A serine at the start of a helix, the one that normally carries the phosphopantetheine arm, marks the site on this target, a fungal acyl carrier protein. Beside it, a leucine, a valine and a methionine form a hydrophobic strip edged by aspartates and glutamates. The binder is a helical minibinder of 74 residues. Nothing here has been tested at the bench: structures and effects on binding are all computed.

Target sequence: MFRLALRAAPRYVRPVAVPRAMAVRAYSAASLTKEDVTSRVLDVLKSFEKVDASKLAPTSEFTADLGLDSLDAVEVVMAIEEEFAIEIPDAEADAIDSVDKAIEYVIKTPEAH

Starting design: SEEERRQRFYVRMLQRMASVLLKESAANGGKPDIKNVLRIKALVDSQPHLAAKYPEIRRRLKEILSTLIRLHNQ

In silico complex, binder last:
Amino acid sequence: MFRLALRAAPRYVRPVAVPRAMAVRAYSAASLTKEDVTSRVLDVLKSFEKVDASKLAPTSEFTADLGLDSLDAVEVVMAIEEEFAIEIPDAEADAIDSVDKAIEYVIKTPEAH
Amino acid sequence: SEEERRQRFYVRMLQRMASVLLKESAANGGKPDIKNVLRIKALVDSQPHLAAKYPEIRRRLKEILSTLIRLHNQ
């Protein structure tokens, strides 16, 4: 039985080569669970040098709890777009000011992976 | 078109950052934080090849930067 697991989308990490002797066609794409989305969003935030991991929780607000300024928040939202291979419209990106709002957006976005 | 995708991502980021600063300036009596204006300017200056390849985008970003600098100096 062959299964291609969906790996966490890397922030510019080089992909591992897959042996061609096995058909690399995934027989089903792994679907995103809330648990997987939450873990990946938190990992994106941890990659930011300003973010104190001890203050990072699913309910953390970017400015009030994590000390991110308005441009830091733009970078965070854009990093989430890259992590899940989505494009968030500017009006909706402006409303994403906390970890849980980012998670909710990704979960409701059908093209996210 | 992976290069084209990366260029669009970079342009989108700069435009979103500039838009955010303009909104904050309006809320803060028209005076943007100079530290953030210089941050955007440095990002624009770090990609001269992209700006030369997409002159309309370069022009728009320079207009936004001029506006932000003028507002800071007011």

The binder's first helix lays F9, M13 and M17 along the strip of target L71, V74 and M78. Binder R16 lies across target V74, M78 and A93, forms salt bridges with E81 and D90, and hydrogen-bonds to the backbone of I88. Binder R5, R12 and K23 pair with surrounding acids, while V20 and E24 meet the serine, target S70. From the second helix, N36 and I40 rest on target L71, and R39 pairs with target D69, D72 and E75. Each variant is built on the working design, the best so far, and compared with it.

With R12->H/V20->F, predicted affinity falls. Binder H12 hydrogen-bonds to target E81 but gives up the arginine's salt bridges to E81 and E87. F20 reaches beyond target S70 to L71 and V74, and the binder shifts, drawing its M17 off target V74 and E75 and its E24 off S70. Either the lost charge or the added bulk could be responsible.

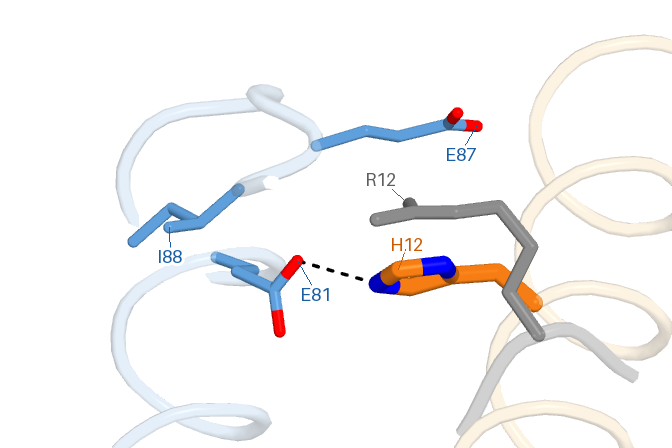
R12->H near target E81, E87 and I88, with the old binder overlaid on the new placement; the old side chain is gray, the new one orange and target residues blue. In every panel, a dashed line is a polar contact in that particular model; some don't hold up in repeat predictions, and the text doesn't count them.

R16->E/E24->R is predicted to weaken binding greatly. The binder cannot be placed reliably, so its new contacts are unknown. A glutamate at binder position 16 would plausibly be repelled by target E81 and D90, though the variant also replaces the hydrogen-bond partner of target S70.

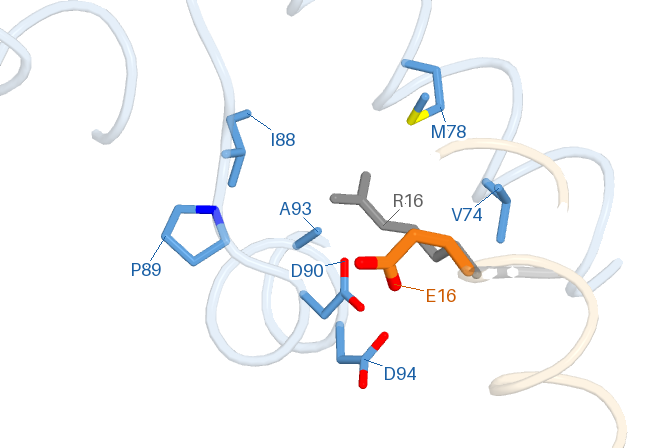
R16->E, overlaid on the earlier placement, among target V74, M78, I88 and D90.

Predicted affinity also falls steeply for R12->K/R16->P/V20->I/R39->K, again without a trustworthy model of the complex. Proline is the likeliest cause, since it can distort the first helix and cannot supply the salt bridges of binder R16, but the milder mutations may contribute.

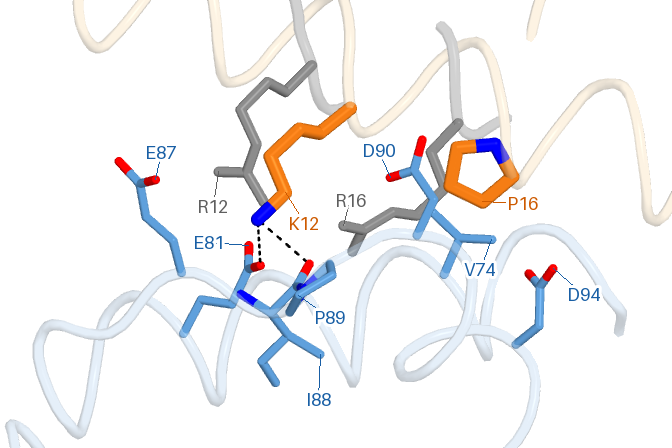
R16->P and R12->K beside target V74, E81, E87 and D90.

The pair R16->F/M17->L brings a large fall in predicted affinity and leaves the binder's position uncertain. Phenylalanine offers no charge to target E81 and D90, and branched leucine may fit against target L71, V74 and E75 less readily than flexible methionine.

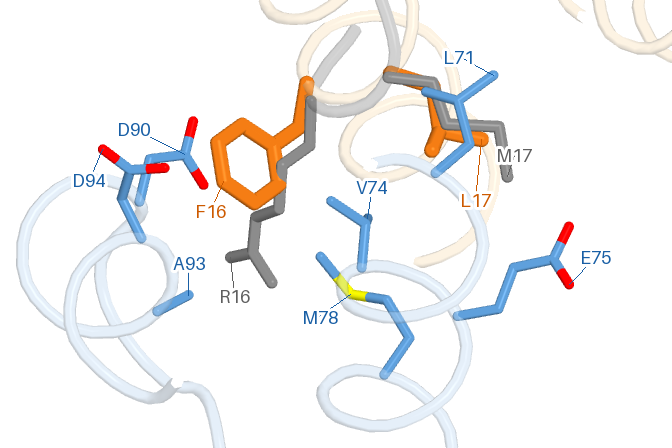
R16->F and M17->L with target L71, V74, E75, M78 and D90.

R5->K/M13->I/V20->H/N36->V is predicted to weaken binding severely. The original residues touch target E82, M78, S70 and L71 respectively, so the whole length of the site is affected. With no dependable structure, the loss cannot be traced to any one of them.

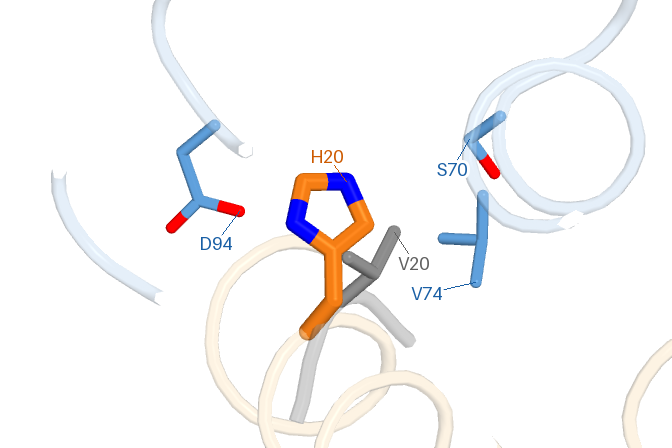
V20->H, superimposed on the earlier placement, near target S70, V74 and D94.

With E2->L/D45->E, predicted affinity rises, and this variant becomes the working design. Neither binder position holds a lasting contact with the target before or after, so the interface does not explain the gain.

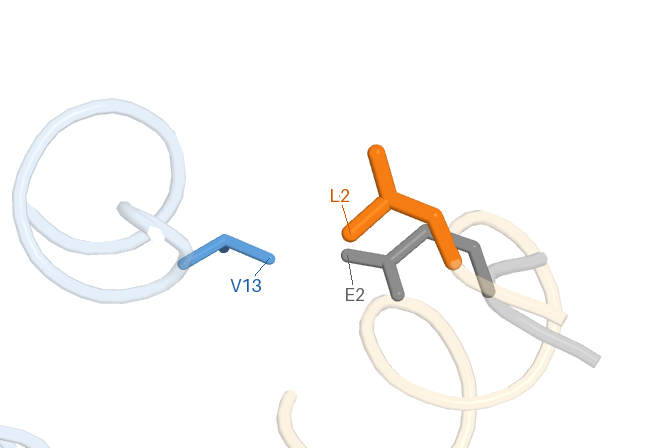
E2->L near target V13, with the old binder overlaid on the new placement.

R6->T/Y10->R/R16->K leaves predicted affinity about level and is not kept. Binder position 6 loses a contact with target V13, and position 10 stays off the interface. In a shifted complex, binder K16 retains packing against target V74 and the salt bridge to D90, but not the links to E81 or I88. A positive charge here may preserve enough of the arginine's role.

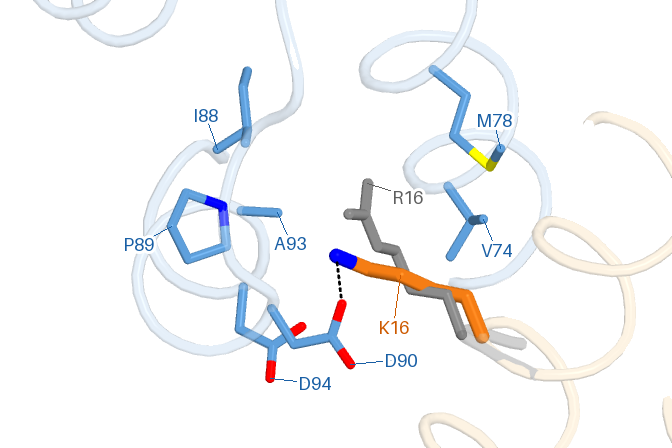
R16->K among target V74, M78, I88, D90 and A93.

F9->R/K23->R/N36->K/I40->V is predicted to strengthen binding, and all four mutations are carried forward. Binder R9 still lies against target M78 and E82, R23 still pairs with target D94, and V40 still touches target L71. The clearest change is at binder K36, which adds packing on target D69 and a hydrogen bond to S70. Extra positive charge should also suit this acidic surface, although no single mutation can be credited.

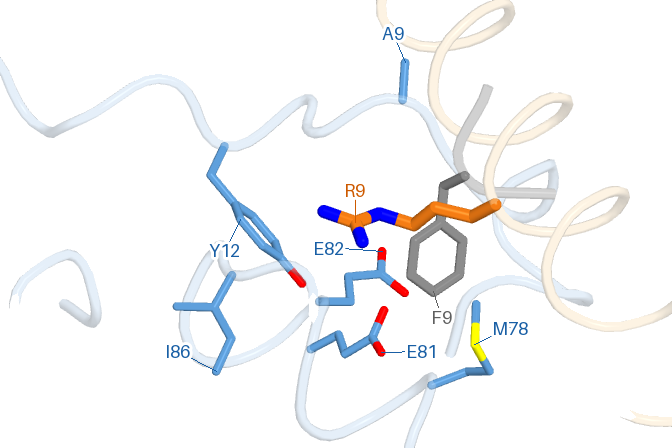
F9->R beside target M78, E81, E82 and I86.

Reversing the earlier pair with L2->E/E45->D makes little difference to predicted affinity, and the working design stands. Both binder positions remain clear of the target. Their earlier benefit does not show in this background.

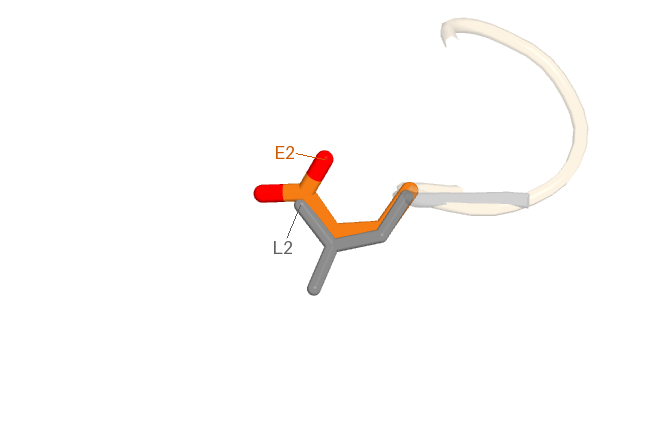
L2->E, with no target residue near enough to draw.

Predicted affinity falls sharply with R9->N/K36->I. The short binder N9 only grazes target M78 and E82. I36 keeps target L71 but loses D69 and S70, and a contact between binder L21 and target L71 also disappears. Removing reach and positive charge at both ends of the site probably accounts for the loss.

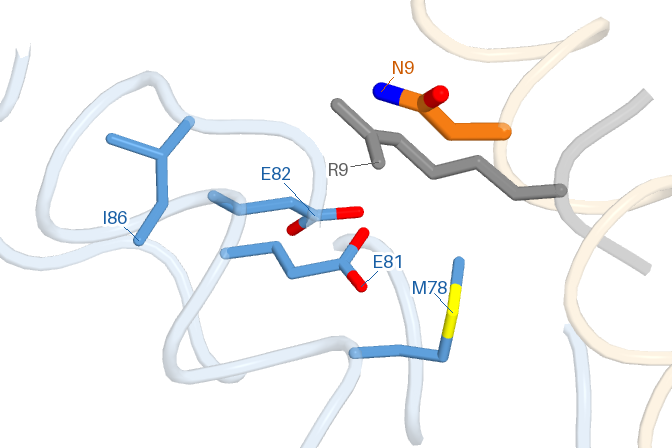
R9->N facing target M78, E81 and E82.

For M13->K/L14->A/E24->D/R70->K, predicted binding is essentially unchanged, and the variant is set aside. Binder K13 stays on target M78 and adds a salt bridge to E75, while D24 preserves the hydrogen bond to target S70. Binder positions 14 and 70 lie outside the interface. New contacts from binder R8 to target E87 and from binder V20 to target S70 and L71 bring no net gain.

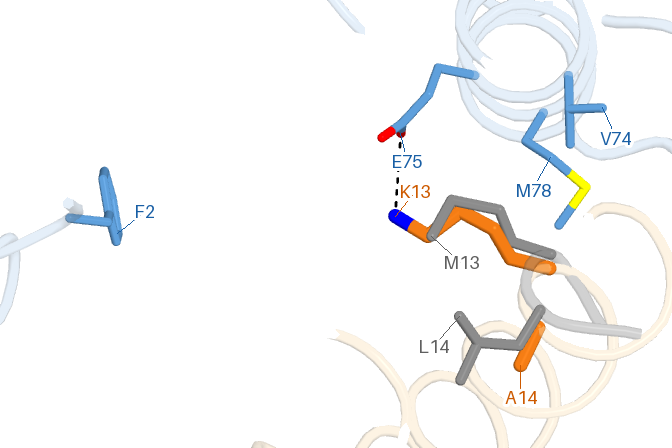
M13->K and L14->A with target F2, V74, E75 and M78.

R12->S/M13->H/R23->I/R39->L also holds predicted affinity roughly steady and is not adopted. The three arginines' salt bridges to target E81, D94, D69, D72 and E75 vanish, and binder R16 lets go of target E81 and I88. As the binder shifts, its H13 hydrogen-bonds to target E81, its R8 pairs with E87 and its R5 reaches the backbone of A85. These may compensate, but the contacts do not fully explain such tolerance.

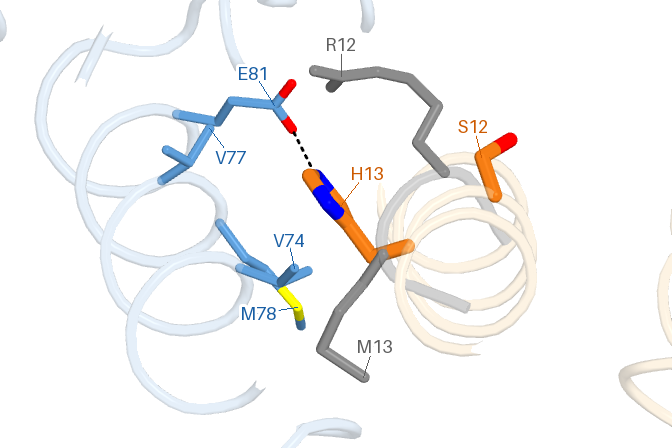
M13->H and R12->S near target V74, V77, M78 and E81, with the old binder overlaid on the new placement.

R12->E/R16->N/E24->H is predicted to weaken binding by a wide margin. Binder E12 leaves the target, N16 touches target D90 without a salt bridge, and H24 merely brushes target S70. The binder moves, and its R39 loses target E75. A likely reading is that the first helix no longer complements the acids around target E81 and D90.

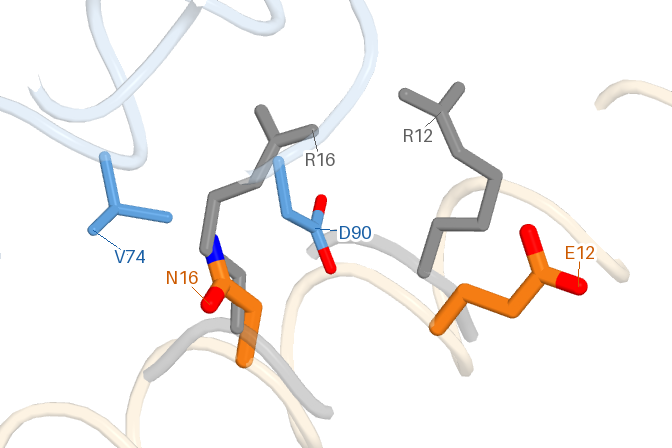
R16->N and R12->E with target V74 and D90, the old binder superimposed on the new placement.

Predicted affinity rises with L2->E/R9->H/R58->F, which becomes the working design. Binder H9 gives up target E82, keeps its packing on M78 and gains a hydrogen bond to that residue's backbone. Binder positions 2 and 58 make no stable contact with the target. The hydrogen bond is an appealing explanation, but this variant does not isolate it.

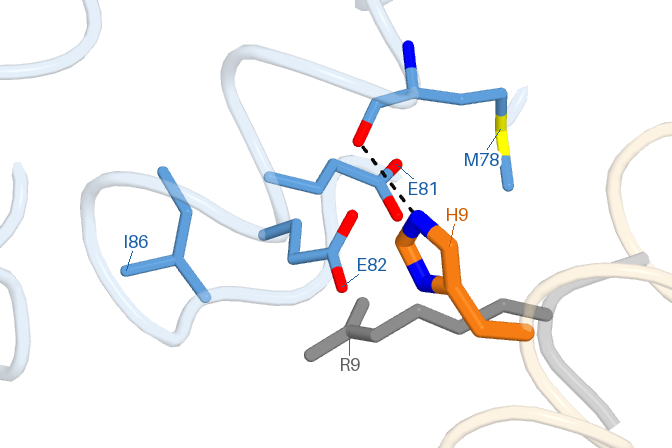
R9->H beside target M78, E81, E82 and I86.

R12->K/R16->L/L21->I is predicted to weaken binding. Binder L16 touches target V74 and D90 but forms no salt bridges. I21 stays on target L71, while binder V40 slips off it as the complex shifts. Binder K12 keeps target E81 and takes over the backbone hydrogen bond to I88, which may be why the loss is smaller than in other variants lacking a positive charge at position 16.

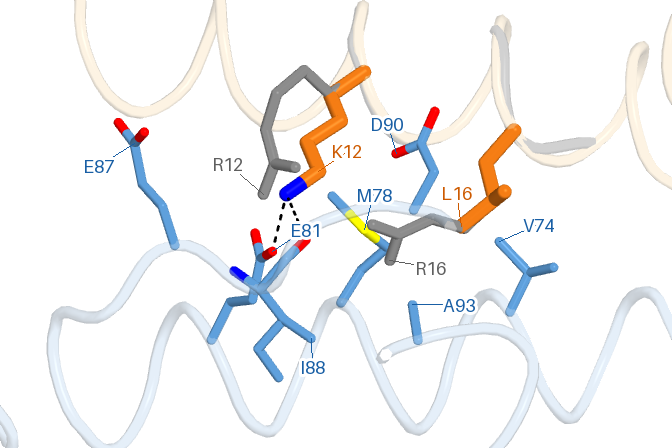
R16->L and R12->K among target V74, E81, I88 and D90, with the old binder overlaid on the new placement.

Predicted affinity hardly moves with V20->R/R23->K, so neither mutation is kept. Where the valine only skims the surface, binder R20 packs against target S70 and pairs with D94, and the binder shifts. K23 also pairs with target D94, so a second partner for that acid may be redundant.

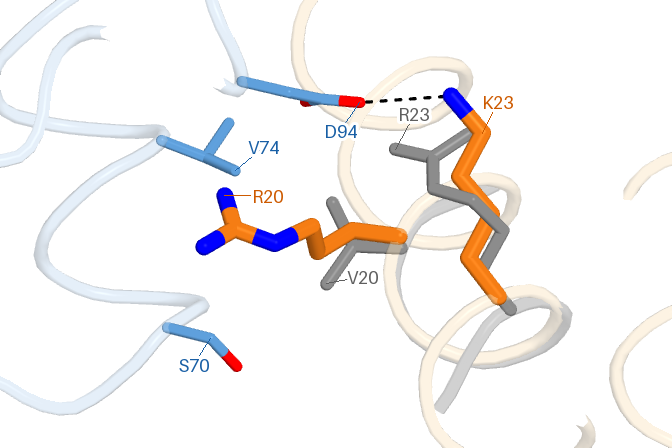
V20->R and R23->K near target S70, V74 and D94.

R6->P/M17->Y/E24->F/K36->R produces a large fall in predicted affinity. Binder Y17 gains a hydrogen bond to target E75 and R36 a salt bridge to target D69, but both hydrogen bonds to target S70 are gone. The binder shifts, its R39 losing target L71 and D72 and its R16 losing A93. The unpartnered serine, the bulkier ring on the strip and a proline in the first helix could each contribute.

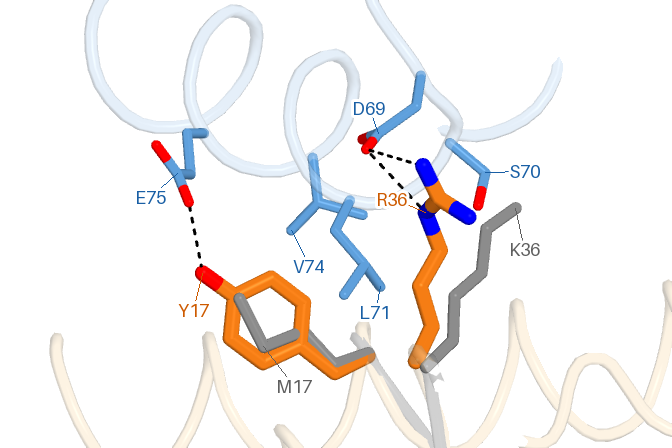
M17->Y and K36->R with target D69, S70, L71 and E75, the old binder superimposed on the new placement.

With R5->K/H9->R/K35->E, predicted binding stays much the same, and the working design is retained. Binder R9 trades the histidine's contacts on target M78 for packing on E81 and E82 and a salt bridge to E81. Binder positions 5 and 35 are off the interface, and R39 loses its link to target E75. The result suggests that histidine has no decisive edge over arginine at position 9.

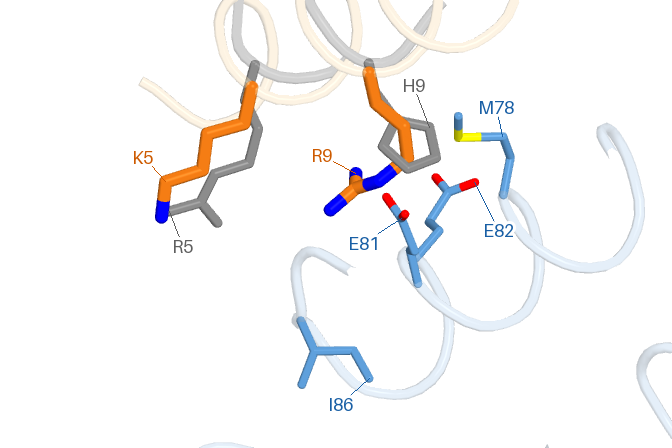
H9->R and R5->K near target M78, E81 and E82.

H9->Y/M17->H/E24->Y/R39->H is predicted to weaken binding greatly. Binder Y9 loses the backbone hydrogen bond to target M78, H17 loses target E75, and H39 makes none of the arginine's salt bridges. In the shifted complex, neither Y24 nor K36 of the binder hydrogen-bonds to target S70, and L21 leaves target L71. Since an earlier variant tolerates leucine at binder position 39, those salt bridges are probably not the whole explanation.

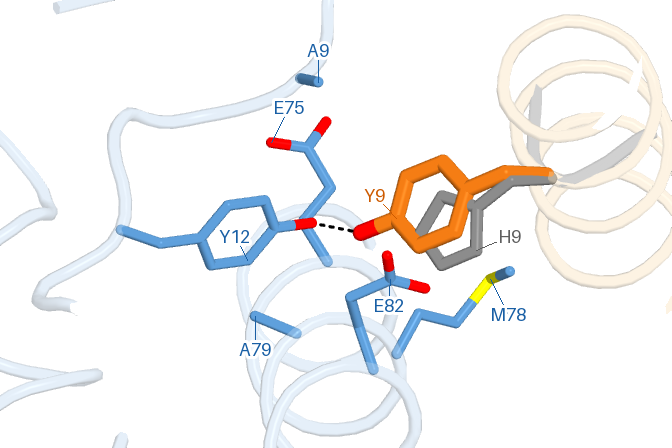
H9->Y near target E75, M78, A79 and E82, with the old binder overlaid on the new placement.

The best design overall is the one produced by L2->E/R9->H/R58->F. It differs from the start by F9->H/K23->R/N36->K/I40->V/D45->E/R58->F. Its predicted affinity is far higher than the starting design's, and its interface is modelled with confidence.

Final design: SEEERRQRHYVRMLQRMASVLLRESAANGGKPDIKKVLRVKALVESQPHLAAKYPEIFRRLKEILSTLIRLHNQ

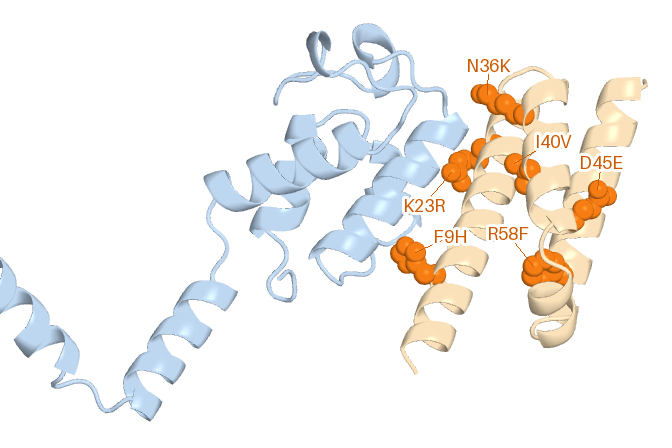
The whole final complex, with the target pale blue, the binder pale orange and side chains that differ from the start as orange spheres.

The predictions favor a binder that covers the strip of target L71, V74 and M78 and meets its acidic border with long, positive side chains. Because every variant combines mutations, the preferences at single positions are inferences. The clearest is at binder position 16, where arginine joins target E81, D90 and the I88 backbone. Lysine is tolerated, but every variant with a neutral or acidic residue there loses predicted affinity. Around target S70, the predictions favor glutamate or aspartate at binder position 24 and lysine at 36, both as hydrogen-bond partners. On the strip, they favor methionine at binder position 17, aliphatic residues at 21 and 40, and histidine or arginine at 9, while 13 accepts methionine, lysine or histidine.

Binder R12, R23 and R39 supply further salt bridges, although one rearranged variant manages without them, and additional salt bridges do not reliably raise predicted affinity. The models argue against removing the positive charge at binder position 16, putting proline in the first helix, placing bulky rings at 17 or 24, and using a branched hydrophobic residue at 36.